# Mutating a minibinder against thiosulfate sulfurtransferase

The target is a thiosulfate sulfurtransferase from Coriobacteriia.

Target sequence: MKYEIVDAAYVLEHLGKMPIVDVRPKDMYLESRIPGAVSAPLLEAKEAPEDTTEFFLREVLDAGIDPTKDFIVYCYNGGLAREACDLLENAGNICQKCYEGSWIDWISDSSRPVEK

Starting minibinder: RSSRRVVLSPEEVRRYLRLIGLLLRQEARSGSTSSSSIRIVRRLLEGMAEIVRQGVASEEFREAVKSMF

In silico complex, binder last:
């Protein structure tokens, strides 16, 4: 893989400075999220009749994310985030940053901010 | 053994039923008949039935659902 793996310290340092994409189901995003995160759910994209990569990339673009510039991707426990980053790489993008620790890592430290 | 069952609000019921539905559809699309896939489907169906019949779920079950995403 050519994209970077990042940790919670990186995400915390870049809050408000770099876009953050939540690929969890929309319902989980709406319940709570990393501050400033936008929603581009991956599993819902897999249910679309179109090609999953094309649909997901459109979700990312529609959320206002320029995939040629740096942005952070996260999910609940890292699996969907890694898959989403792989899809973007297969489409020719390398600027996505995979937060593999994802939501469960983010909330493991209660001092970290959460948006509801 | 399992955590205390809690009555879910109507919004929580709708949320978890939608999440469970998404997981069940993804398992169906995979076509897997592995023992782990069957156990996942059984656990999801049992939890869904409890939510539908009684409007309750344990914290353990709710966390298990979220951990699939």
């Amino acid at each position: 893989m050519k994209y970077e793996i990042v940790d919670a310290a990186y995400v915390l340092e870049h809050l408000g400075k770099m876009p953050i994409v939540d690929v969890r189901p929309k319902d989980m995003y709406l319940e709570s999220r990393i501050p400033g995160a936008v929603s581009a759910p991956l599993l819902e994209a897999k249910e679309a009749p179109e090609d999953t990569t094309e649909f997901f990339l459109r979700e990312v673009l529609d959320a206002g994310i320029d995939p040629t510039k740096d942005f952070i991707v996260y999910c609940y426990n890292g699996g969907l985030a890694r898959e989403a980053c792989d899809l973007l790489e297969n489409a020719g993008n390398i600027c996505q940053k995979c937060y593999e620790g994802s939501w469960i890592d983010w909330i493991s430290d209660s001092s970290r901010p959460v948006e509801k | 053994r399992s955590s205390r069952r809690v009555v879910l609000s109507p919004e929580e019921v709708r949320r978890y039923l939608r999440l469970i539905g998404l997981l069940l559809r993804q398992e169906a699309r995979s076509g897997s008949t592995s023992s782990s896939s069957i156990r996942i489907v059984r656990r999801l169906l049992e939890g869904m039935a409890e939510i539908v019949r009684q409007g309750v779920a344990s914290e353990e079950f709710r966390e298990a659902v979220k951990s699939m995403f």

All structures and outcomes here come from computed predictions, and no affinity has been measured.

## 1. L19→V

The starting design is the first baseline. Its L19, in helix 1, rests against the target's P25 and M28. Mutating it to valine makes the variant rank far worse, and no reliable binding pose emerges. Valine is shorter and branches close to the backbone, so it probably falls short of this nonpolar patch and suits the helix less well.

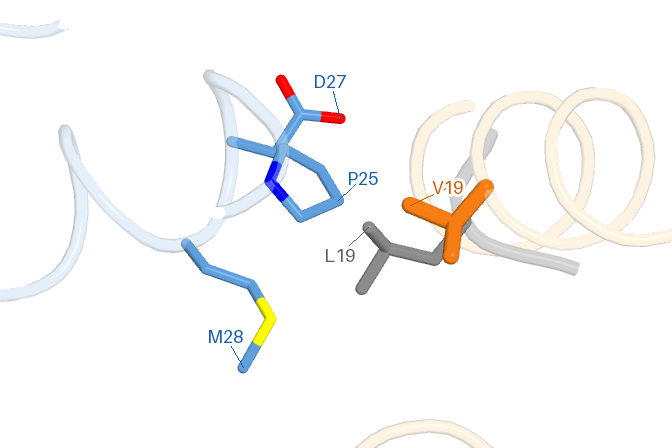
L19→V near the target's P25, D27 and M28, with the old side chain in gray, the new one in orange and target residues in blue. The close-ups each come from a single predicted structure, whose polar contacts are dashed; only those that persist from model to model count as bonds in the text.

## 2. K66→M

In helix 3, the binder's K66 lies against the target's M28 and Y76. Methionine here is predicted to destabilize the complex severely, leaving the binder's placement uncertain. It offers a similarly long, flexible chain but lacks the charged tip, which suggests that nonpolar contact alone is not enough at this position.

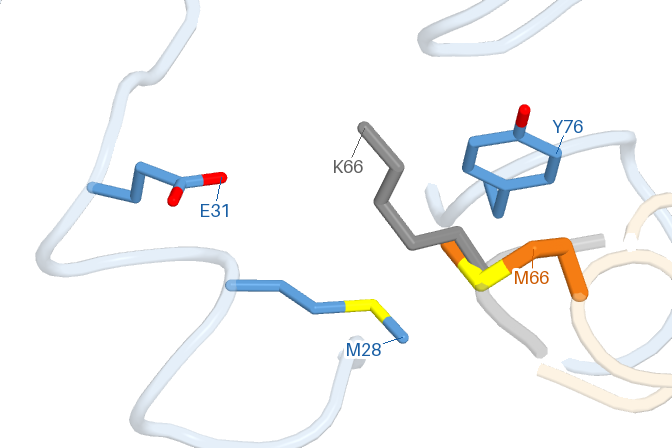
K66→M beside the target's M28, E31 and Y76.

## 3. K66→V

This variant puts valine in place of the same lysine, the one touching the target's M28 and Y76. The modelled interface deteriorates sharply, with no trustworthy pose to inspect. Valine gives up both the length and the polar end of lysine, and either loss could matter.

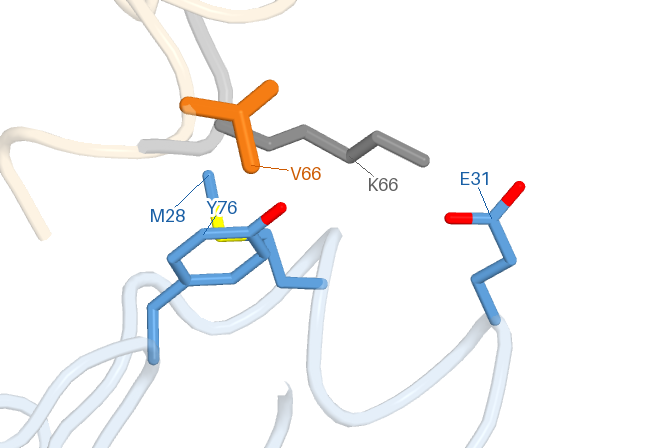
K66→V with M28, E31 and Y76 of the target.

## 4. S2→P

The binder's S2 sits in the N-terminal loop and has no lasting contact with the target. With proline there, the variant ranks better and becomes the baseline.

Proline makes no steady contact either, and the binder's S67 stops packing against the target's Y76. The contacts do not explain the gain, though proline may stiffen the loose end of the chain.

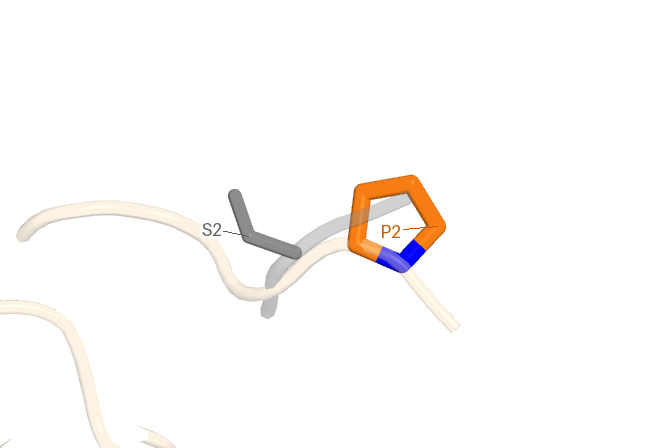
S2→P, with no target residue close enough to be drawn.

## 5. R18→K and Q26→K

Both mutations fall in helix 1 of the binder, where R18 forms a salt bridge with the target's D27 and Q26 leans on the target's L43. Together they are predicted to be highly damaging, and no dependable pose is found.

Lysine keeps the charge of R18 but lacks its broad guanidinium group, which pairs well with a carboxylate. At position 26 it brings a charge next to a nonpolar residue. Either change, or both, could be responsible.

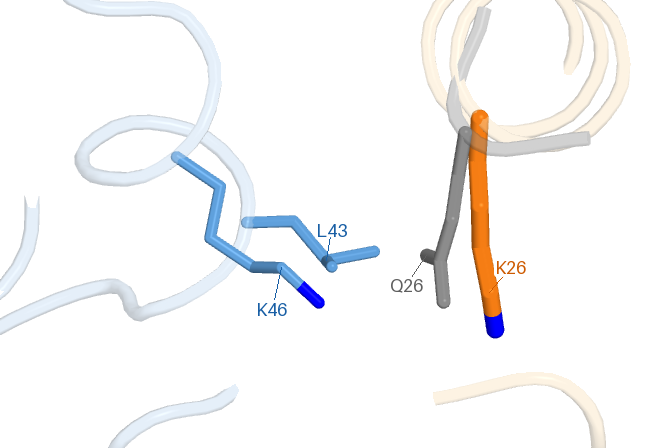
Q26→K near the target's L43 and K46.

## 6. R15→E

R15, in the binder's helix 1, lies against the target's D27 and makes a salt bridge with its E31. The glutamate variant ranks far below the baseline and cannot be placed on the target with confidence. Reversing the charge removes the basis for the salt bridge and probably adds repulsion from these acidic neighbours.

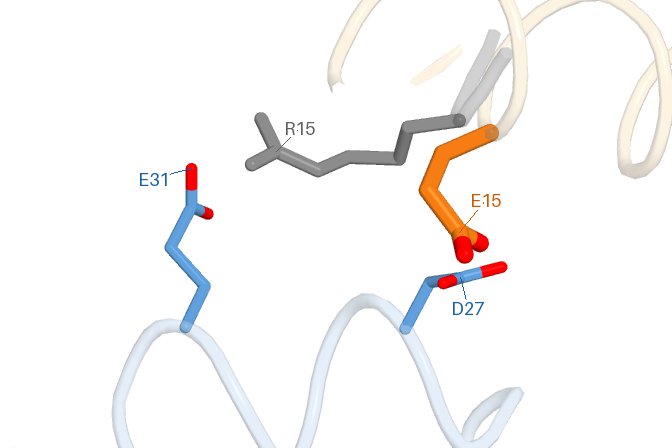
R15→E laid onto the baseline's pose, beside the target's D27 and E31.

## 7. L19→R

Arginine now replaces the binder leucine that covers the target's P25 and M28. The mutation is predicted to destabilize the complex, so leucine stays.

R19 turns to the target's D27, packing against it and forming salt bridges with both D27 and E31. The binder's R18 also gains a salt bridge to the target's E44. Position 19 no longer covers P25 and M28, however. As with valine, the likely cost is a poorer fit to that patch, which the added charge pairs do not appear to repay.

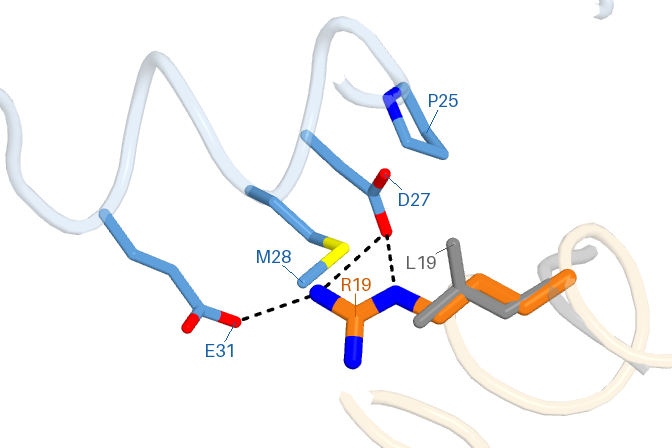
L19→R among the target's P25, D27, M28 and E31.

## 8. L22→A

In the current baseline, L22 of helix 1 touches the target's P25 and E44. Trimming it to alanine makes the modelled interface deteriorate greatly.

A22 contacts the target's L43 instead. The binder's L19 loses the target's M28, and its R25 stops packing on the target's E47, although S67 regains contact with the target's Y76. The bulk of leucine seems to help seat helix 1, since removing it disturbs residues a turn away on either side.

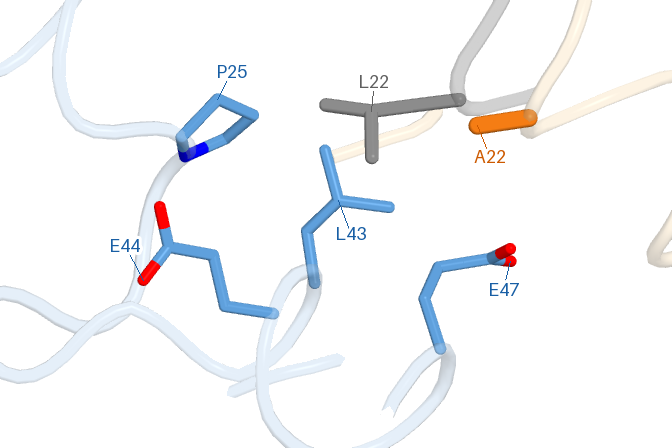
L22→A with the target's P25, L43, E44 and E47.

## 9. R15→P

This mutation exchanges the binder arginine that contacts the target's D27 and E31 for proline. The variant ranks much worse and yields no convincing pose. Like glutamate, proline cannot supply a positive partner for E31. It also lacks a backbone NH, so it may distort helix 1.

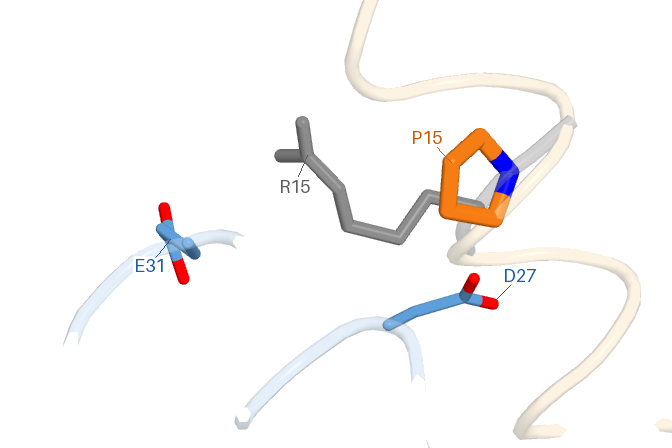
R15→P near D27 and E31 of the target.

## 10. E63→R

From helix 3, the binder's E63 makes a hydrogen bond to the target's Y76. Arginine in its place is predicted to be damaging.

R63 finds no steady partner. The binder's L22 also loses the target's E44, and its R29 loses a salt bridge to the target's E47, while S67 picks up packing on Y76. A carboxylate can accept a hydrogen bond from a tyrosine hydroxyl, whereas arginine is a donor, which plausibly explains the lost link.

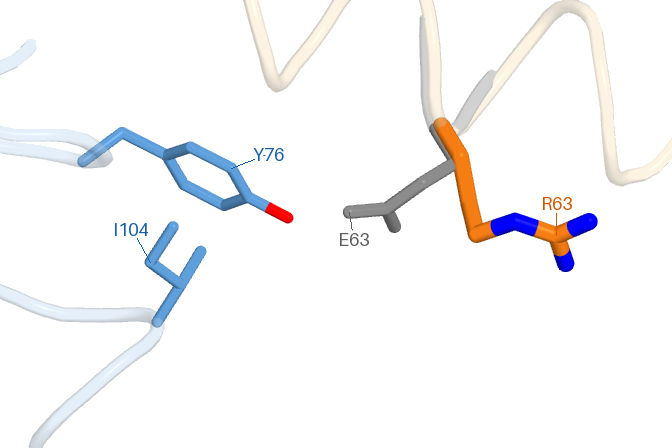
E63→R with the target's Y76 and I104.

## 11. K66→Y

Tyrosine is the next substitute for the binder lysine that packs on the target's M28 and Y76. The modelled interface improves, and the mutation is carried into the baseline.

Y66 keeps those contacts, adds packing against the target's E31 and forms a hydrogen bond with it. The ring probably provides a broad surface for M28 and Y76 while holding its hydroxyl near the carboxylate. Lysine and tyrosine share a long reach and a polar end, a combination that methionine and valine lack.

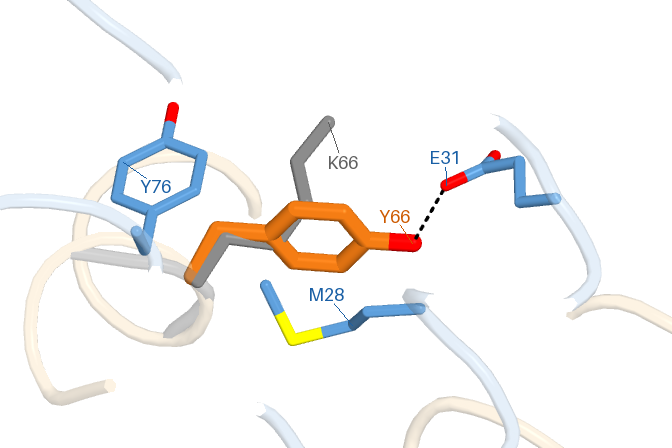
K66→Y beside the target's M28, E31 and Y76.

## 12. E63→D

Aspartate replaces the binder glutamate that is hydrogen-bonded to the target's Y76. This variant ranks worse than the baseline. D63 has the same charge but makes no persistent contact with the target. Being one methylene shorter, it probably cannot reach the tyrosine, so this position seems to need length as well as an acceptor group.

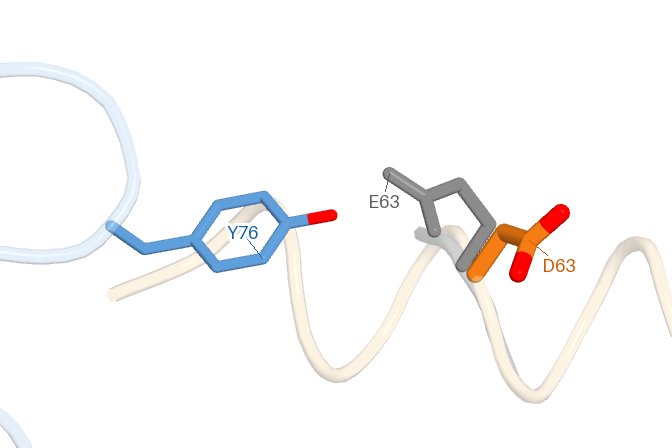
E63→D and the target's Y76.

## 13. R25→M

The binder's R25, in helix 1, both packs against the target's E47 and forms a salt bridge with it. Mutation to methionine is predicted to destabilize the complex.

M25 only grazes E47. The binder's R29 gains a hydrogen bond to the backbone of the target's K46, but this apparently does not make up for the missing charge pair. A nonpolar chain has little to offer a glutamate.

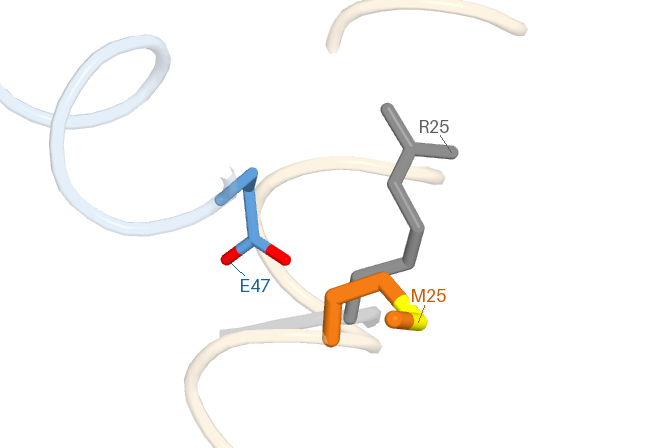
R25→M next to the target's E47.

## 14. L22→Y and F69→I

The binder's L22 now contacts the target's P25, L43 and E47. Its C-terminal F69 nestles among the target's P25, M28, L43 and L80, and makes a backbone-to-backbone hydrogen bond with the target's Y76. With both residues mutated, the variant ranks far worse and has no credible pose.

Tyrosine may be too bulky at position 22, and isoleucine may fill the hydrophobic site less well than a flat phenyl ring. Their effects cannot be separated here.

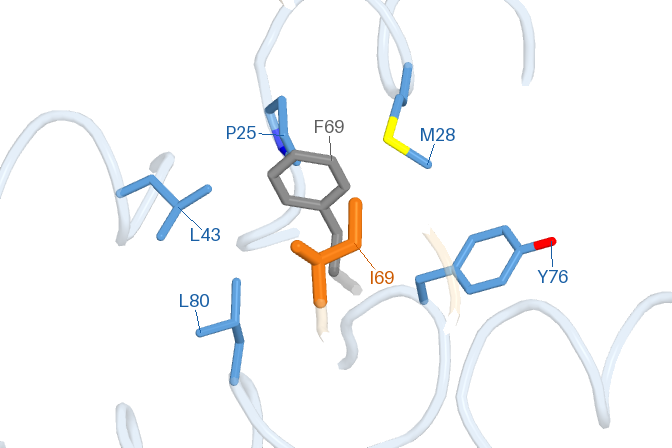
F69→I among the target's P25, M28, L43, Y76 and L80.

## 15. L23→A

L23, in the binder's helix 1, just brushes the target's L43. Alanine at this position is predicted to be advantageous, and the variant becomes the baseline.

A23 has no steady target contact, but over in helix 3 the binder's R62 gains a salt bridge with the target's E31. Removing a marginal side chain may let the helices settle slightly differently, although the contacts do not show how the changes are linked.

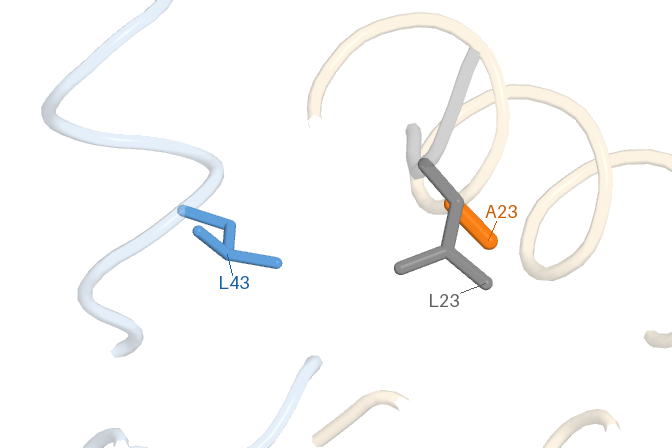
L23→A near the target's L43.

## 16. I38→R and L45→E

Both positions lie in the binder's helix 2, and neither I38 nor L45 is in regular contact with the target. The double mutation is predicted to stabilize the complex, and both changes join the baseline.

R38 and E45 also stay clear of the target, so contacts offer no explanation. Swapping nonpolar residues for charged ones may favor the binder's own fold, but neither mutation can be credited individually.

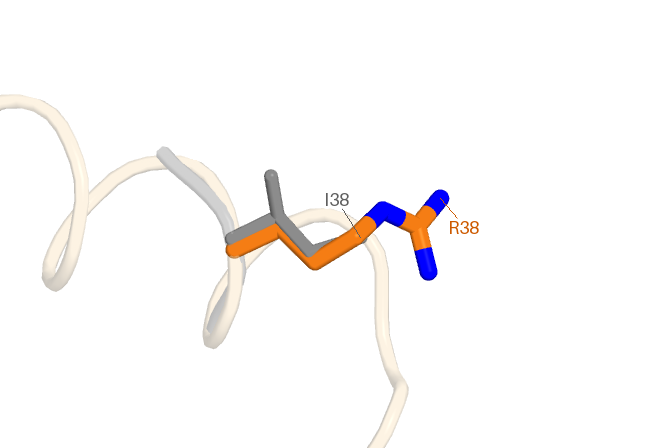
I38→R, with no target residue near enough to appear.

## 17. Y66→F

The binder's Y66 packs on the target's M28, E31 and Y76 and is hydrogen-bonded to E31. Phenylalanine removes only its hydroxyl. The modelled interface deteriorates steeply, and tyrosine is retained.

F66 still touches M28 and Y76, but both the packing and the hydrogen bond with E31 disappear. This closely matched comparison points to the hydroxyl as central to tyrosine's advantage, in keeping with the poor showing of methionine and valine.

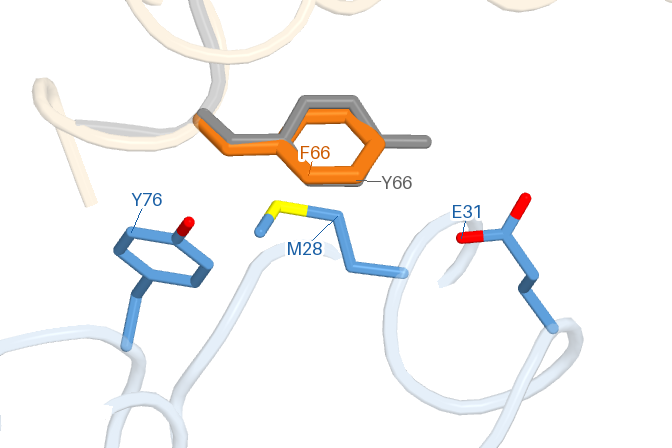
Y66→F with the target's M28, E31 and Y76.

## The resulting design and what the target favors

The best design is variant 16, which carries S2→P, L23→A, I38→R, L45→E and K66→Y. It ranks far better than the starting design, and its interface is predicted with confidence.

Final sequence: RPSRRVVLSPEEVRRYLRLIGLALRQEARSGSTSSSSRRIVRRLEEGMAEIVRQGVASEEFREAVYSMF

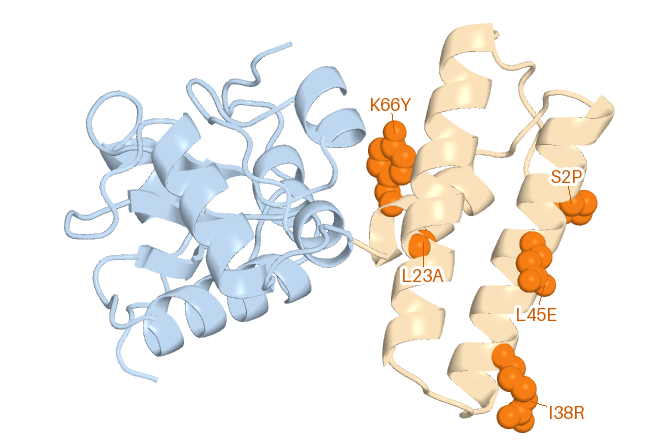
The whole final complex, with the target in pale blue, the binder in pale orange and the side chains that differ from the start as orange spheres.

The predictions favor nonpolar side chains over the target's P25, M28, L43 and L80. The binder's L19, L22 and F69 cover this patch, with Q26 also resting on L43. Shrinking either leucine or putting arginine at position 19 is disfavored. F69 is changed only alongside another mutation, so its importance is inferred mainly from its contacts.

Around the patch, the models favor positive partners for the target's acidic residues. The binder's R15 and R62 pair with E31, R18 with D27, and R25 and R29 with E47. The evidence is most direct at positions 15 and 25, where giving up arginine is predicted to weaken the complex.

Near the target's Y76, the favored residues combine reach with a polar end. The binder's E63 hydrogen-bonds to Y76, and its Y66 packs on M28 and Y76 while hydrogen-bonding to E31. The backbones of the binder's S67 and F69 add links to the target's N77 and Y76. The predictions argue against shortening position 63 or reversing its charge, and against a purely nonpolar residue at 66. Positions with little or no target contact offer more room for predicted gains, though the reasons for those gains remain uncertain.